# Tuning a minibinder against a DUF1508 protein, substitution by substitution

The target was a DUF1508 domain-containing protein from Marinilabiliaceae, possibly one domain of a longer chain. Its binding site spanned several strands and adjoining loops, with aromatic and aliphatic side chains among polar and charged ones.

Target sequence: MKFVISKKSEGAYQFFLKNAENKPVLWSPRFATKNQCLDGIAHLRRHVQAEPTFDKWQTDSGRYVFHLKSNDGHLLAMSAPFGSKFECVRHISEVKENISSEIEGDVSY

Starting binder, 86 residues: RKYRLVLDSDEDREMFRIAVENVLLVLRQKAKSNKPAREYYKLAKRDPEAFFQSIGGLSDDQLIRKFGLDRSDVDILNIGGFLVEV

A model of the two together, with the target as the first chain:
Amino acid sequence: MKFVISKKSEGAYQFFLKNAENKPVLWSPRFATKNQCLDGIAHLRRHVQAEPTFDKWQTDSGRYVFHLKSNDGHLLAMSAPFGSKFECVRHISEVKENISSEIEGDVSY
Amino acid sequence: RKYRLVLDSDEDREMFRIAVENVLLVLRQKAKSNKPAREYYKLAKRDPEAFFQSIGGLSDDQLIRKFGLDRSDVDILNIGGFLVEV
Repeated sequence: MKFVISKKSEGAYQFFLKNAENKPVLWSPRFATKNQCLDGIAHLRRHVQAEPTFDKWQTDSGRYVFHLKSNDGHLLAMSAPFGSKFECVRHISEVKENISSEIEGDVSY
Repeated sequence: RKYRLVLDSDEDREMFRIAVENVLLVLRQKAKSNKPAREYYKLAKRDPEAFFQSIGGLSDDQLIRKFGLDRSDVDILNIGGFLVEV
């Protein structure tokens, strides 16, 4: 897995955690600057390495997602949707194991 | 102020679909107690691009008041880097 920072426009930065197939497993809220986006990755890493809470939900389509929220209630990241609860839980374990993944060179706009 | 969607690649379109899934989740949870959440849930399901364009100029506080959201829910509505201020 690898972290990827993407710039969509001025003031619109976002990070992803991508698997070996280059598919997003996690994605972040919007950040105004690249440095804020980097700080978001660092915050996510510290949160997951401590005592993370993964909020699991079932979507309208019957798929499963999880959200990672900071202790003060802000969204740190959300997952891609999974076809089963088992896949969702398995990806939680993969995120925990891979949260220290390196940041790849950004897909620039 | 105006906002437009920028979906430049197949990856952007896939991530947009995922964003829509999570927006629907948030709005559905508020729809029983908040009329705008119910109305915009239907809009987001019918025409997700129009939904995101309609909220693009709203502040976090305006979104919280409009939809009865908490802080993390408003972050979910804003998760896409797809809206670009024009």

The binder's first helix ran past target Trp27 and Trp57, its second reached target Asp60, and its fifth lay against the target loop from Gly73 to Leu75. All structures and binding effects described here were computed, and none was measured. Each mutant was built from, and compared with, the best design so far, initially the starting binder.

## Q29E and I79G

Together, Q29E and I79G left predicted binding about the same. Binder Gln29 had rested on target Trp57, whereas glutamate found no lasting partner. Glycine gave up the contacts of binder Ile79 with target Trp27 and Met78 but kept the backbone hydrogen bond to target Gln14, which needs no side chain.

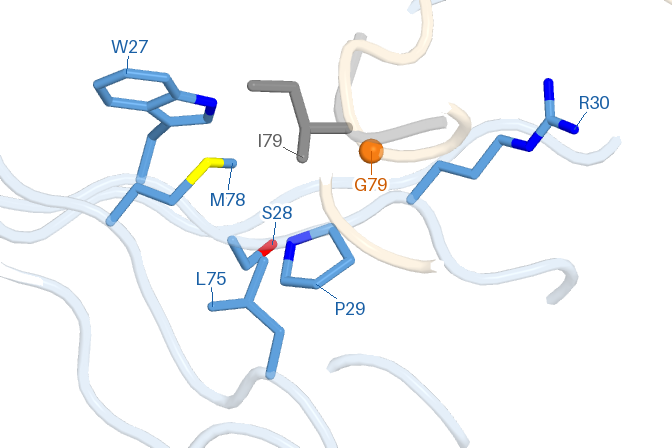
I79G near target Trp27 and Met78, with the old side chain in gray, the new residue in orange and target residues in blue. The close-ups each come from a single predicted structure, whose polar contacts are dashed; only those that persist from model to model count as bonds in the text.

## A19M

A19M made no appreciable difference to the prediction. In the first helix, binder Ala19 had sat against target Trp27. Methionine only grazed target Met78, so its extra length added little packing.

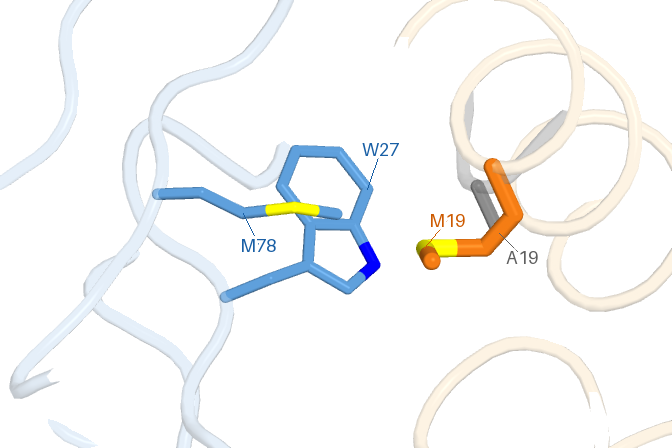
A19M beside target Trp27 and Met78.

## M15I

With M15I, predicted binding was essentially unchanged. Binder Met15, in the first helix, had touched target Phe16, Pro24 and Trp27. The shorter, branched isoleucine kept both aromatic partners, suggesting that the proline contact was dispensable.

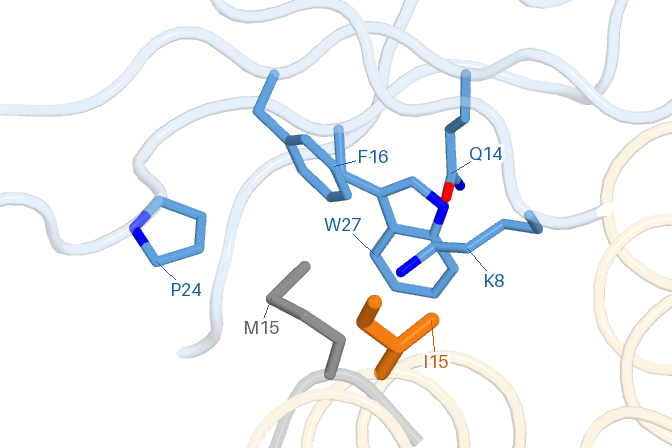
M15I with target Phe16, Pro24 and Trp27.

## N22R and F82W

The mutant carrying N22R and F82W came out behind in the prediction. Binder Asn22, in the first helix, had hydrogen-bonded to target His67 and touched Met78; arginine instead reached target Asp55 and Trp57. Tryptophan at binder position 82 kept target Trp27 and added Met78. The binder shifted, losing contacts with target Gln58 and Asp60, which may have outweighed the new ones.

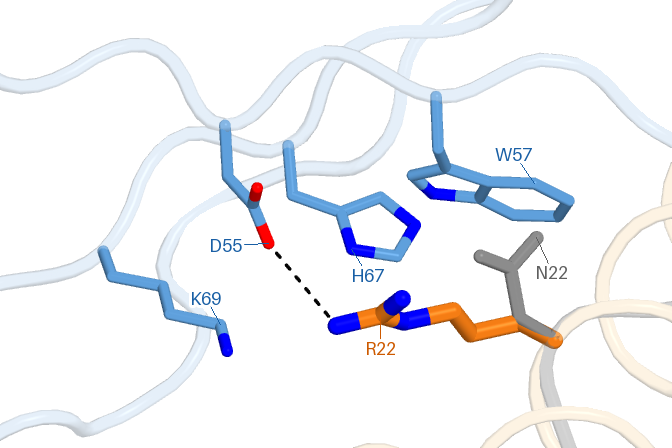
N22R with target Asp55, Trp57 and His67, the old binder superimposed on the new pose.

## N22D and N78H

Predicted binding was sharply reduced by N22D with N78H. The mutant could not be placed reliably, so its contacts were unknown. Aspartate put a charge where binder Asn22 had met target His67 and Met78, possibly a poor setting for it. Binder Asn78 had only brushed target Arg30, though its replacement may also have mattered.

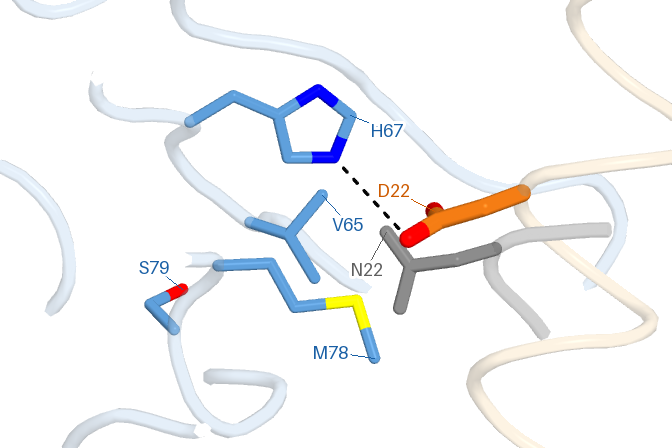
N22D near target Val65, His67 and Met78.

## M15N and R71K

The pairing of M15N and R71K came out level in the prediction. Binder Asn15 lost target Pro24, kept Phe16 and Trp27, and added a hydrogen bond to Trp27. In the fifth helix, binder Lys71 leaned on target His74 as arginine had, while binder Ile79 lost touch with target Trp27.

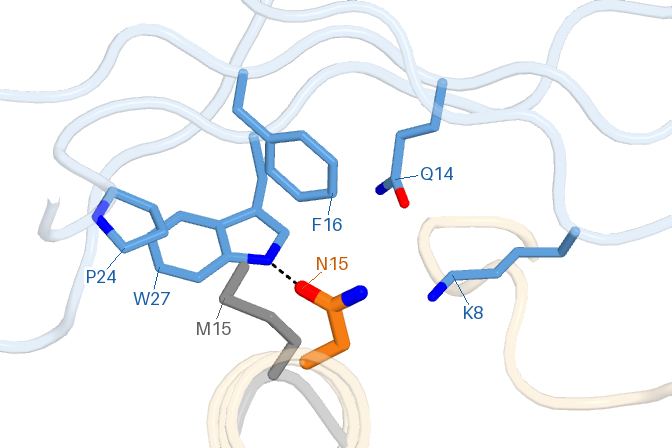
M15N with target Phe16, Pro24 and Trp27.

## R28G

R28G left predicted binding about unchanged. Binder Arg28, in the first helix, had formed a salt bridge with target Asp60 and a hydrogen bond to the backbone of target Gln58. Glycine made neither, so these attractive-looking contacts apparently contributed little overall.

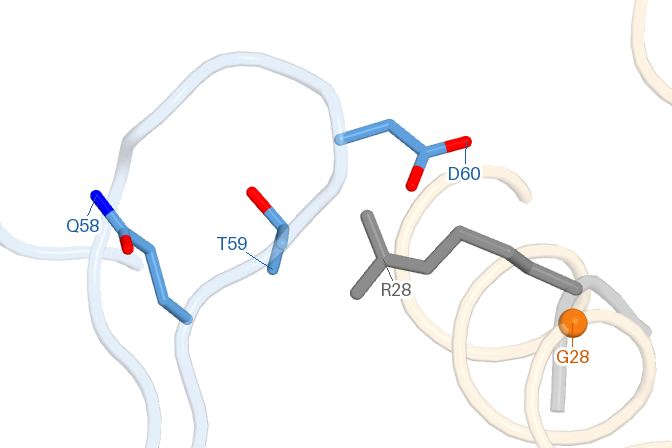
R28G beside target Gln58, Thr59 and Asp60.

## I76F and V84T

Combining I76F with V84T reduced predicted binding, and no dependable arrangement emerged. In the fifth helix, binder Ile76 had nestled against target Leu75, while binder Val84 had no regular partner. A phenyl ring may have been too bulky beside that leucine, but neither substitution was tested alone.

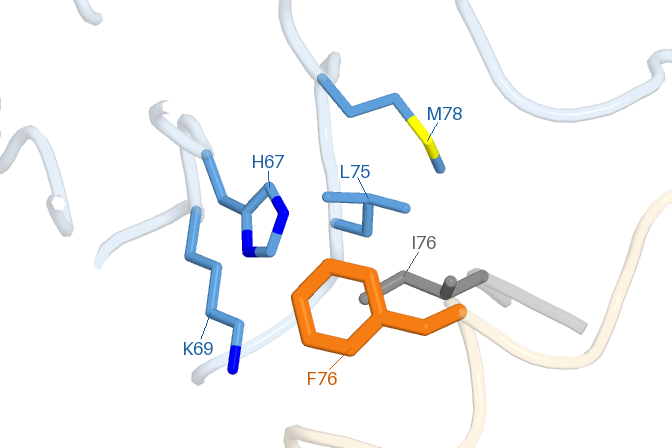
I76F among target His67, Leu75 and Met78.

## R28V, Q29K and K45R

The R28V, Q29K and K45R mutant fell behind in the prediction. Binder Val28 lost target Gln58 and Asp60, binder Lys29 stayed on target Trp57, and binder Arg45 lost a marginal contact with target Asp60. Contacts also rearranged around target Lys69. Since glycine had been tolerated at position 28, losing that arginine seemed an insufficient explanation.

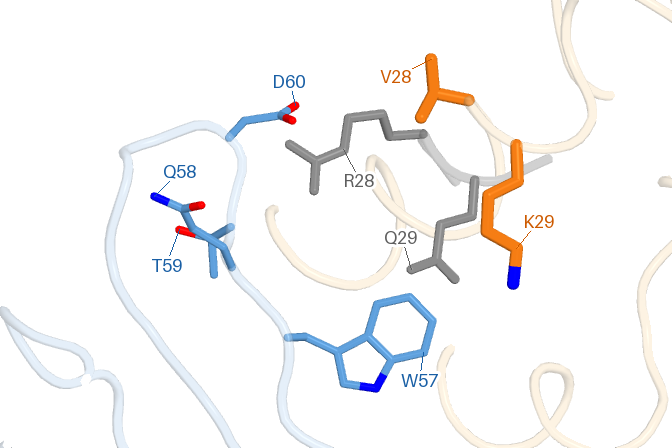
R28V and Q29K with target Trp57, Gln58 and Asp60.

## N22Y, Y41R and S72A

Predicted binding held roughly steady with N22Y, Y41R and S72A. Binder Tyr22 spread over target Trp57, Val65 and Met78, hydrogen-bonding to the target backbone at Phe66 and Ser79 instead of to His67. Binder Arg41 replaced a hydrogen bond to target Asp60 with a salt bridge, and binder Ala72 lost serine's hydrogen bond to target Lys69. Gains and losses may have cancelled.

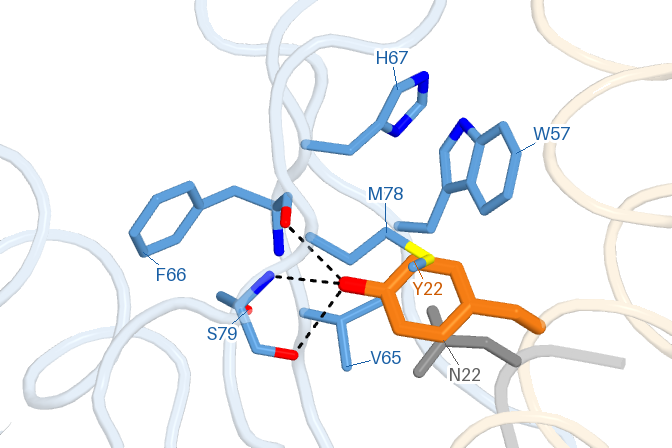
N22Y with target Trp57, Val65, Phe66, Met78 and Ser79.

## I18N, D75Y and G81D

I18N, D75Y and G81D put the mutant far behind in the prediction, with no trustworthy placement. Binder Ile18 had covered target Trp27, Ala80 and Pro81, a nonpolar patch probably ill suited to asparagine. Binder Asp75 had hydrogen-bonded to the backbone of target Leu75, and binder Gly81 had skimmed target Lys8 and Gln14. Larger side chains could have disturbed either spot.

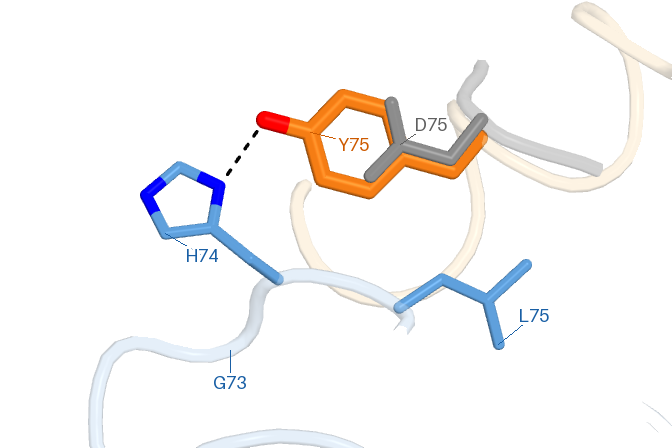
D75Y beside target Gly73, His74 and Leu75.

## M15V, R28Y and R71E

Predicted binding dropped with M15V, R28Y and R71E, and the binder's position became uncertain. The original residues had contacted target Trp27, Asp60 and His74, respectively, among others. Each position had tolerated another substitution, so the old contacts did not explain the result.

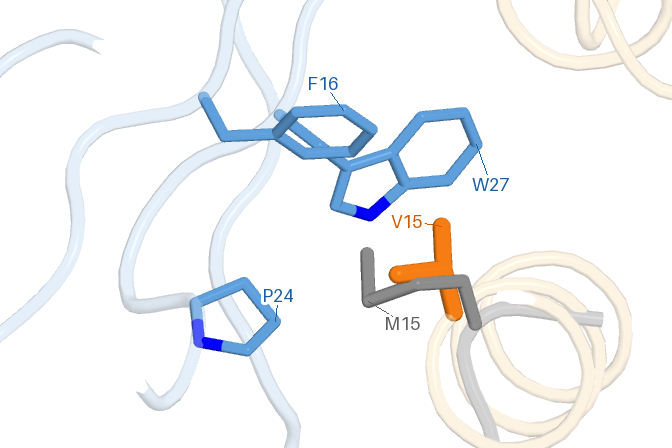
M15V near target Phe16, Pro24 and Trp27.

## I18T, Y41N and N78Y

A large reduction in predicted binding followed I18T, Y41N and N78Y, leaving no reliable model of the complex. Binder Ile18 had again become smaller and more polar, hinting that its hydrophobic packing mattered. However, replacing binder Tyr41 beside target Asp60, or binder Asn78 near target Arg30, could also have been responsible.

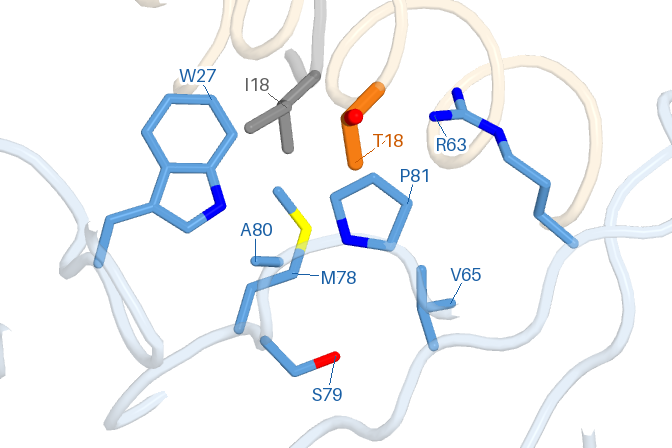
I18T with target Trp27, Ala80 and Pro81.

## R28P, Q29R and D75S

With R28P, Q29R and D75S, the mutant came out behind in the prediction and its contacts could not be assigned. Proline lacks a backbone amide hydrogen and may have distorted the first helix near target Trp57. Serine may also have been too short to keep binder Asp75's bond to the backbone of target Leu75.

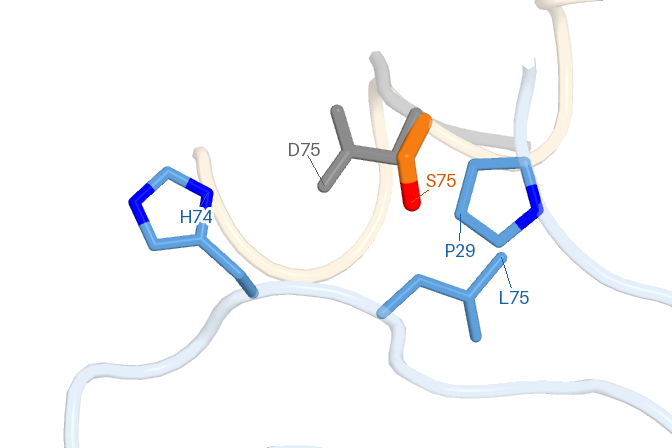
D75S near target Pro29, His74 and Leu75, the mutant superimposed on the earlier design's pose.

## L25Y and R71S

L25Y plus R71S reduced predicted binding and left the docking unresolved. Binder Leu25 had pressed against target Trp57, and binder Arg71 against target His74. Tyrosine might have crowded the first contact, or serine fallen short of the second.

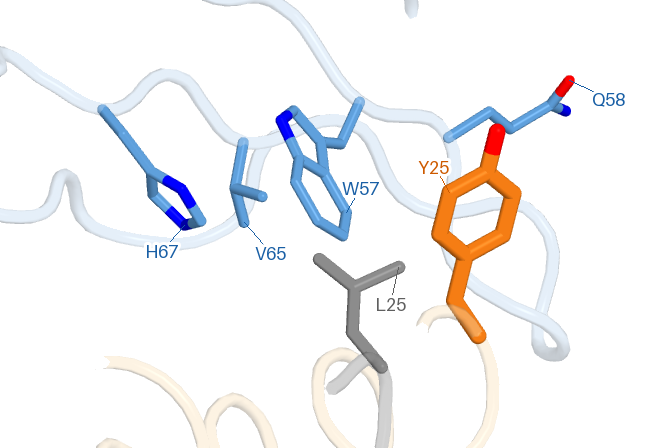
L25Y among target Trp57, Val65 and His67.

## N22L

On its own, N22L came out behind in the prediction. Leucine could not reproduce binder Asn22's hydrogen bond to target His67 and settled against target Trp57 and Val65. The binder moved, and its first helix lost contacts with target Phe16, Trp27 and Gln58. A well-placed polar group here probably helped hold the helix in register.

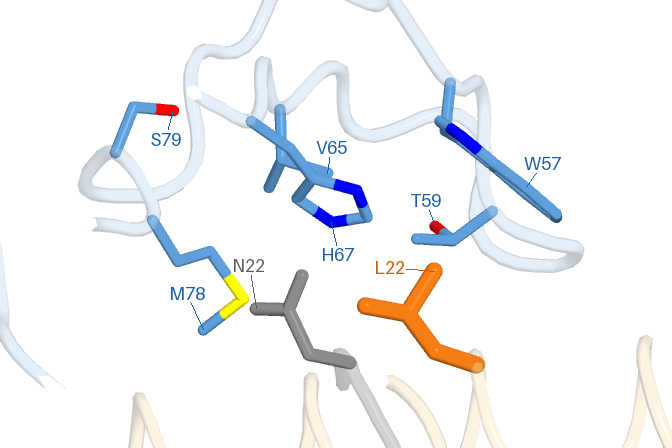
N22L with target Trp57, Val65 and His67.

## Y41R

Y41R alone improved predicted binding and replaced the starting binder as the best design so far. In the second helix, tyrosine's hydrogen bond and packing with target Asp60 gave way to a salt bridge, plausibly a better match for that carboxylate. Binder Asp75 also gained a hydrogen bond to target His74, while binder Met15 and Arg28 lost some packing. The accompanying substitutions had apparently masked this benefit in the earlier triple mutant.

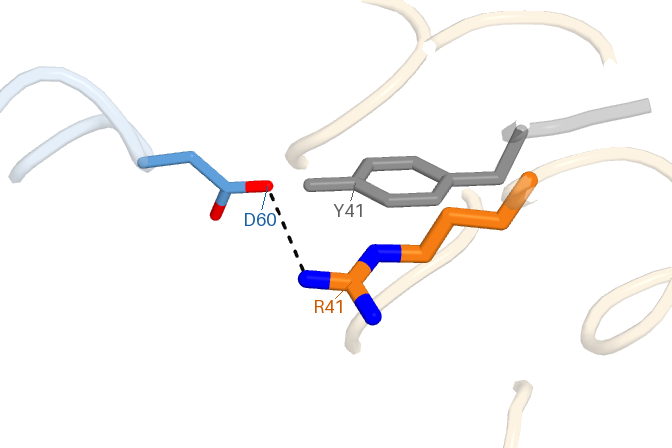
Y41R beside target Asp60.

## K2R, N22H and S72A

Added to Y41R, the substitutions K2R, N22H and S72A came out ahead in the prediction and were carried forward. Binder His22 kept asparagine's contacts with target His67 and Met78, adding packing against Val65 and a hydrogen bond to the Ser79 backbone. Its ring offered both surface and polarity.

Binder Ala72 retained target Lys69 and the backbone bond to Gly73, and also touched target Leu75. Binder position 2, in a loop, had no lasting target contact before or after. Elsewhere, binder Asp70 gained a salt bridge to target Lys69. No single substitution could be credited.

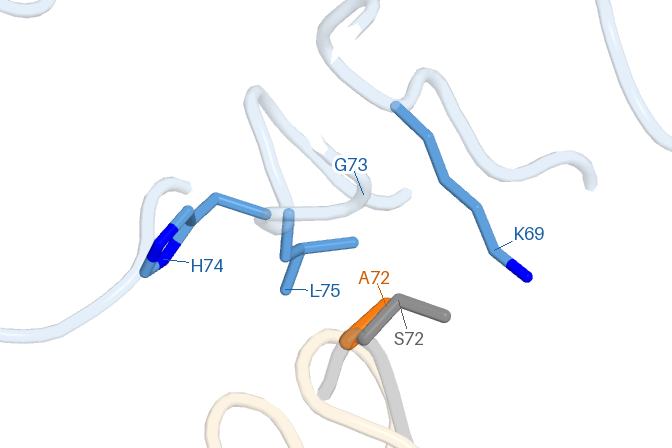
S72A with target Lys69, Gly73, His74 and Leu75.

## M15N and R71Q

Predicted binding improved with M15N and R71Q, and both were kept. Binder Met15 had been touching target Lys8, Phe16 and Trp27; asparagine retained only Trp27. Binder Gln71 kept target His74 but lost Gly73, while binder Ala72 gained contact with target His74. These changes did not readily explain the improvement, and M15N had been neutral alongside R71K in the starting binder.

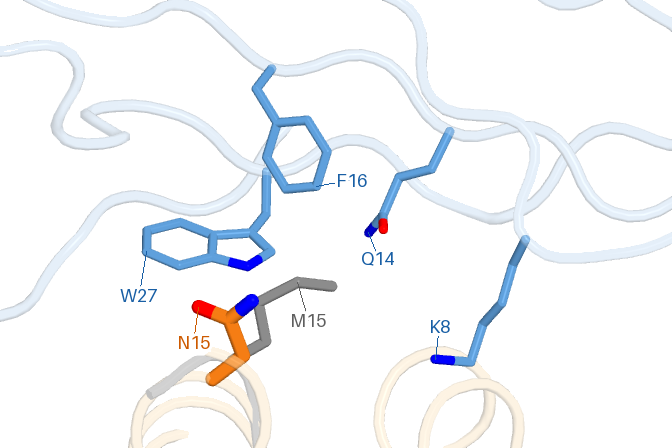
M15N with target Lys8, Phe16 and Trp27.

## What the target wanted from a binder

The best design overall carried K2R, M15N, N22H, Y41R, R71Q and S72A. It came out far ahead of the starting binder in the prediction, with a confidently modelled interface.

Final sequence: RRYRLVLDSDEDRENFRIAVEHVLLVLRQKAKSNKPAREYRKLAKRDPEAFFQSIGGLSDDQLIRKFGLDQADVDILNIGGFLVEV

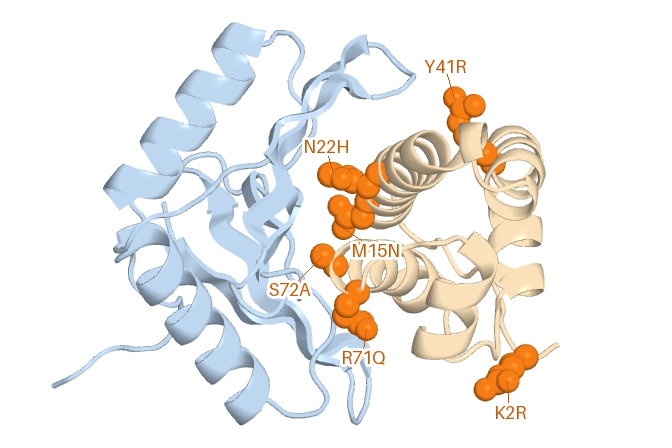
The final complex, with the target in pale blue, the binder in pale orange and side chains that differ from the start as orange spheres.

The predictions favored hydrophobic anchors bordered by polar contacts. Binder Ile18 lay on target Trp27 and Pro81, binder Leu25 on target Trp57, and binder Ile76 on target Leu75 and Met78, while binder Asp75 held the target backbone. Mutants with a polar residue at 18, an aromatic one at 25 or 76, or a replacement at 75 or 78 all fell behind, although each carried other substitutions too.

The clearest predicted preference was for arginine at binder position 41, opposite target Asp60. At position 22, the predictions favored a compact hydrogen-bonding residue, histidine or asparagine, facing target His67; leucine was unfavorable, as were combinations containing arginine or aspartate. Small alanine at 72 and neutral glutamine at 71 suited the target loop in the combinations tried. Binder positions 15, 19, 28, 29 and 79 tolerated some change, though proline within the first helix looked worth avoiding.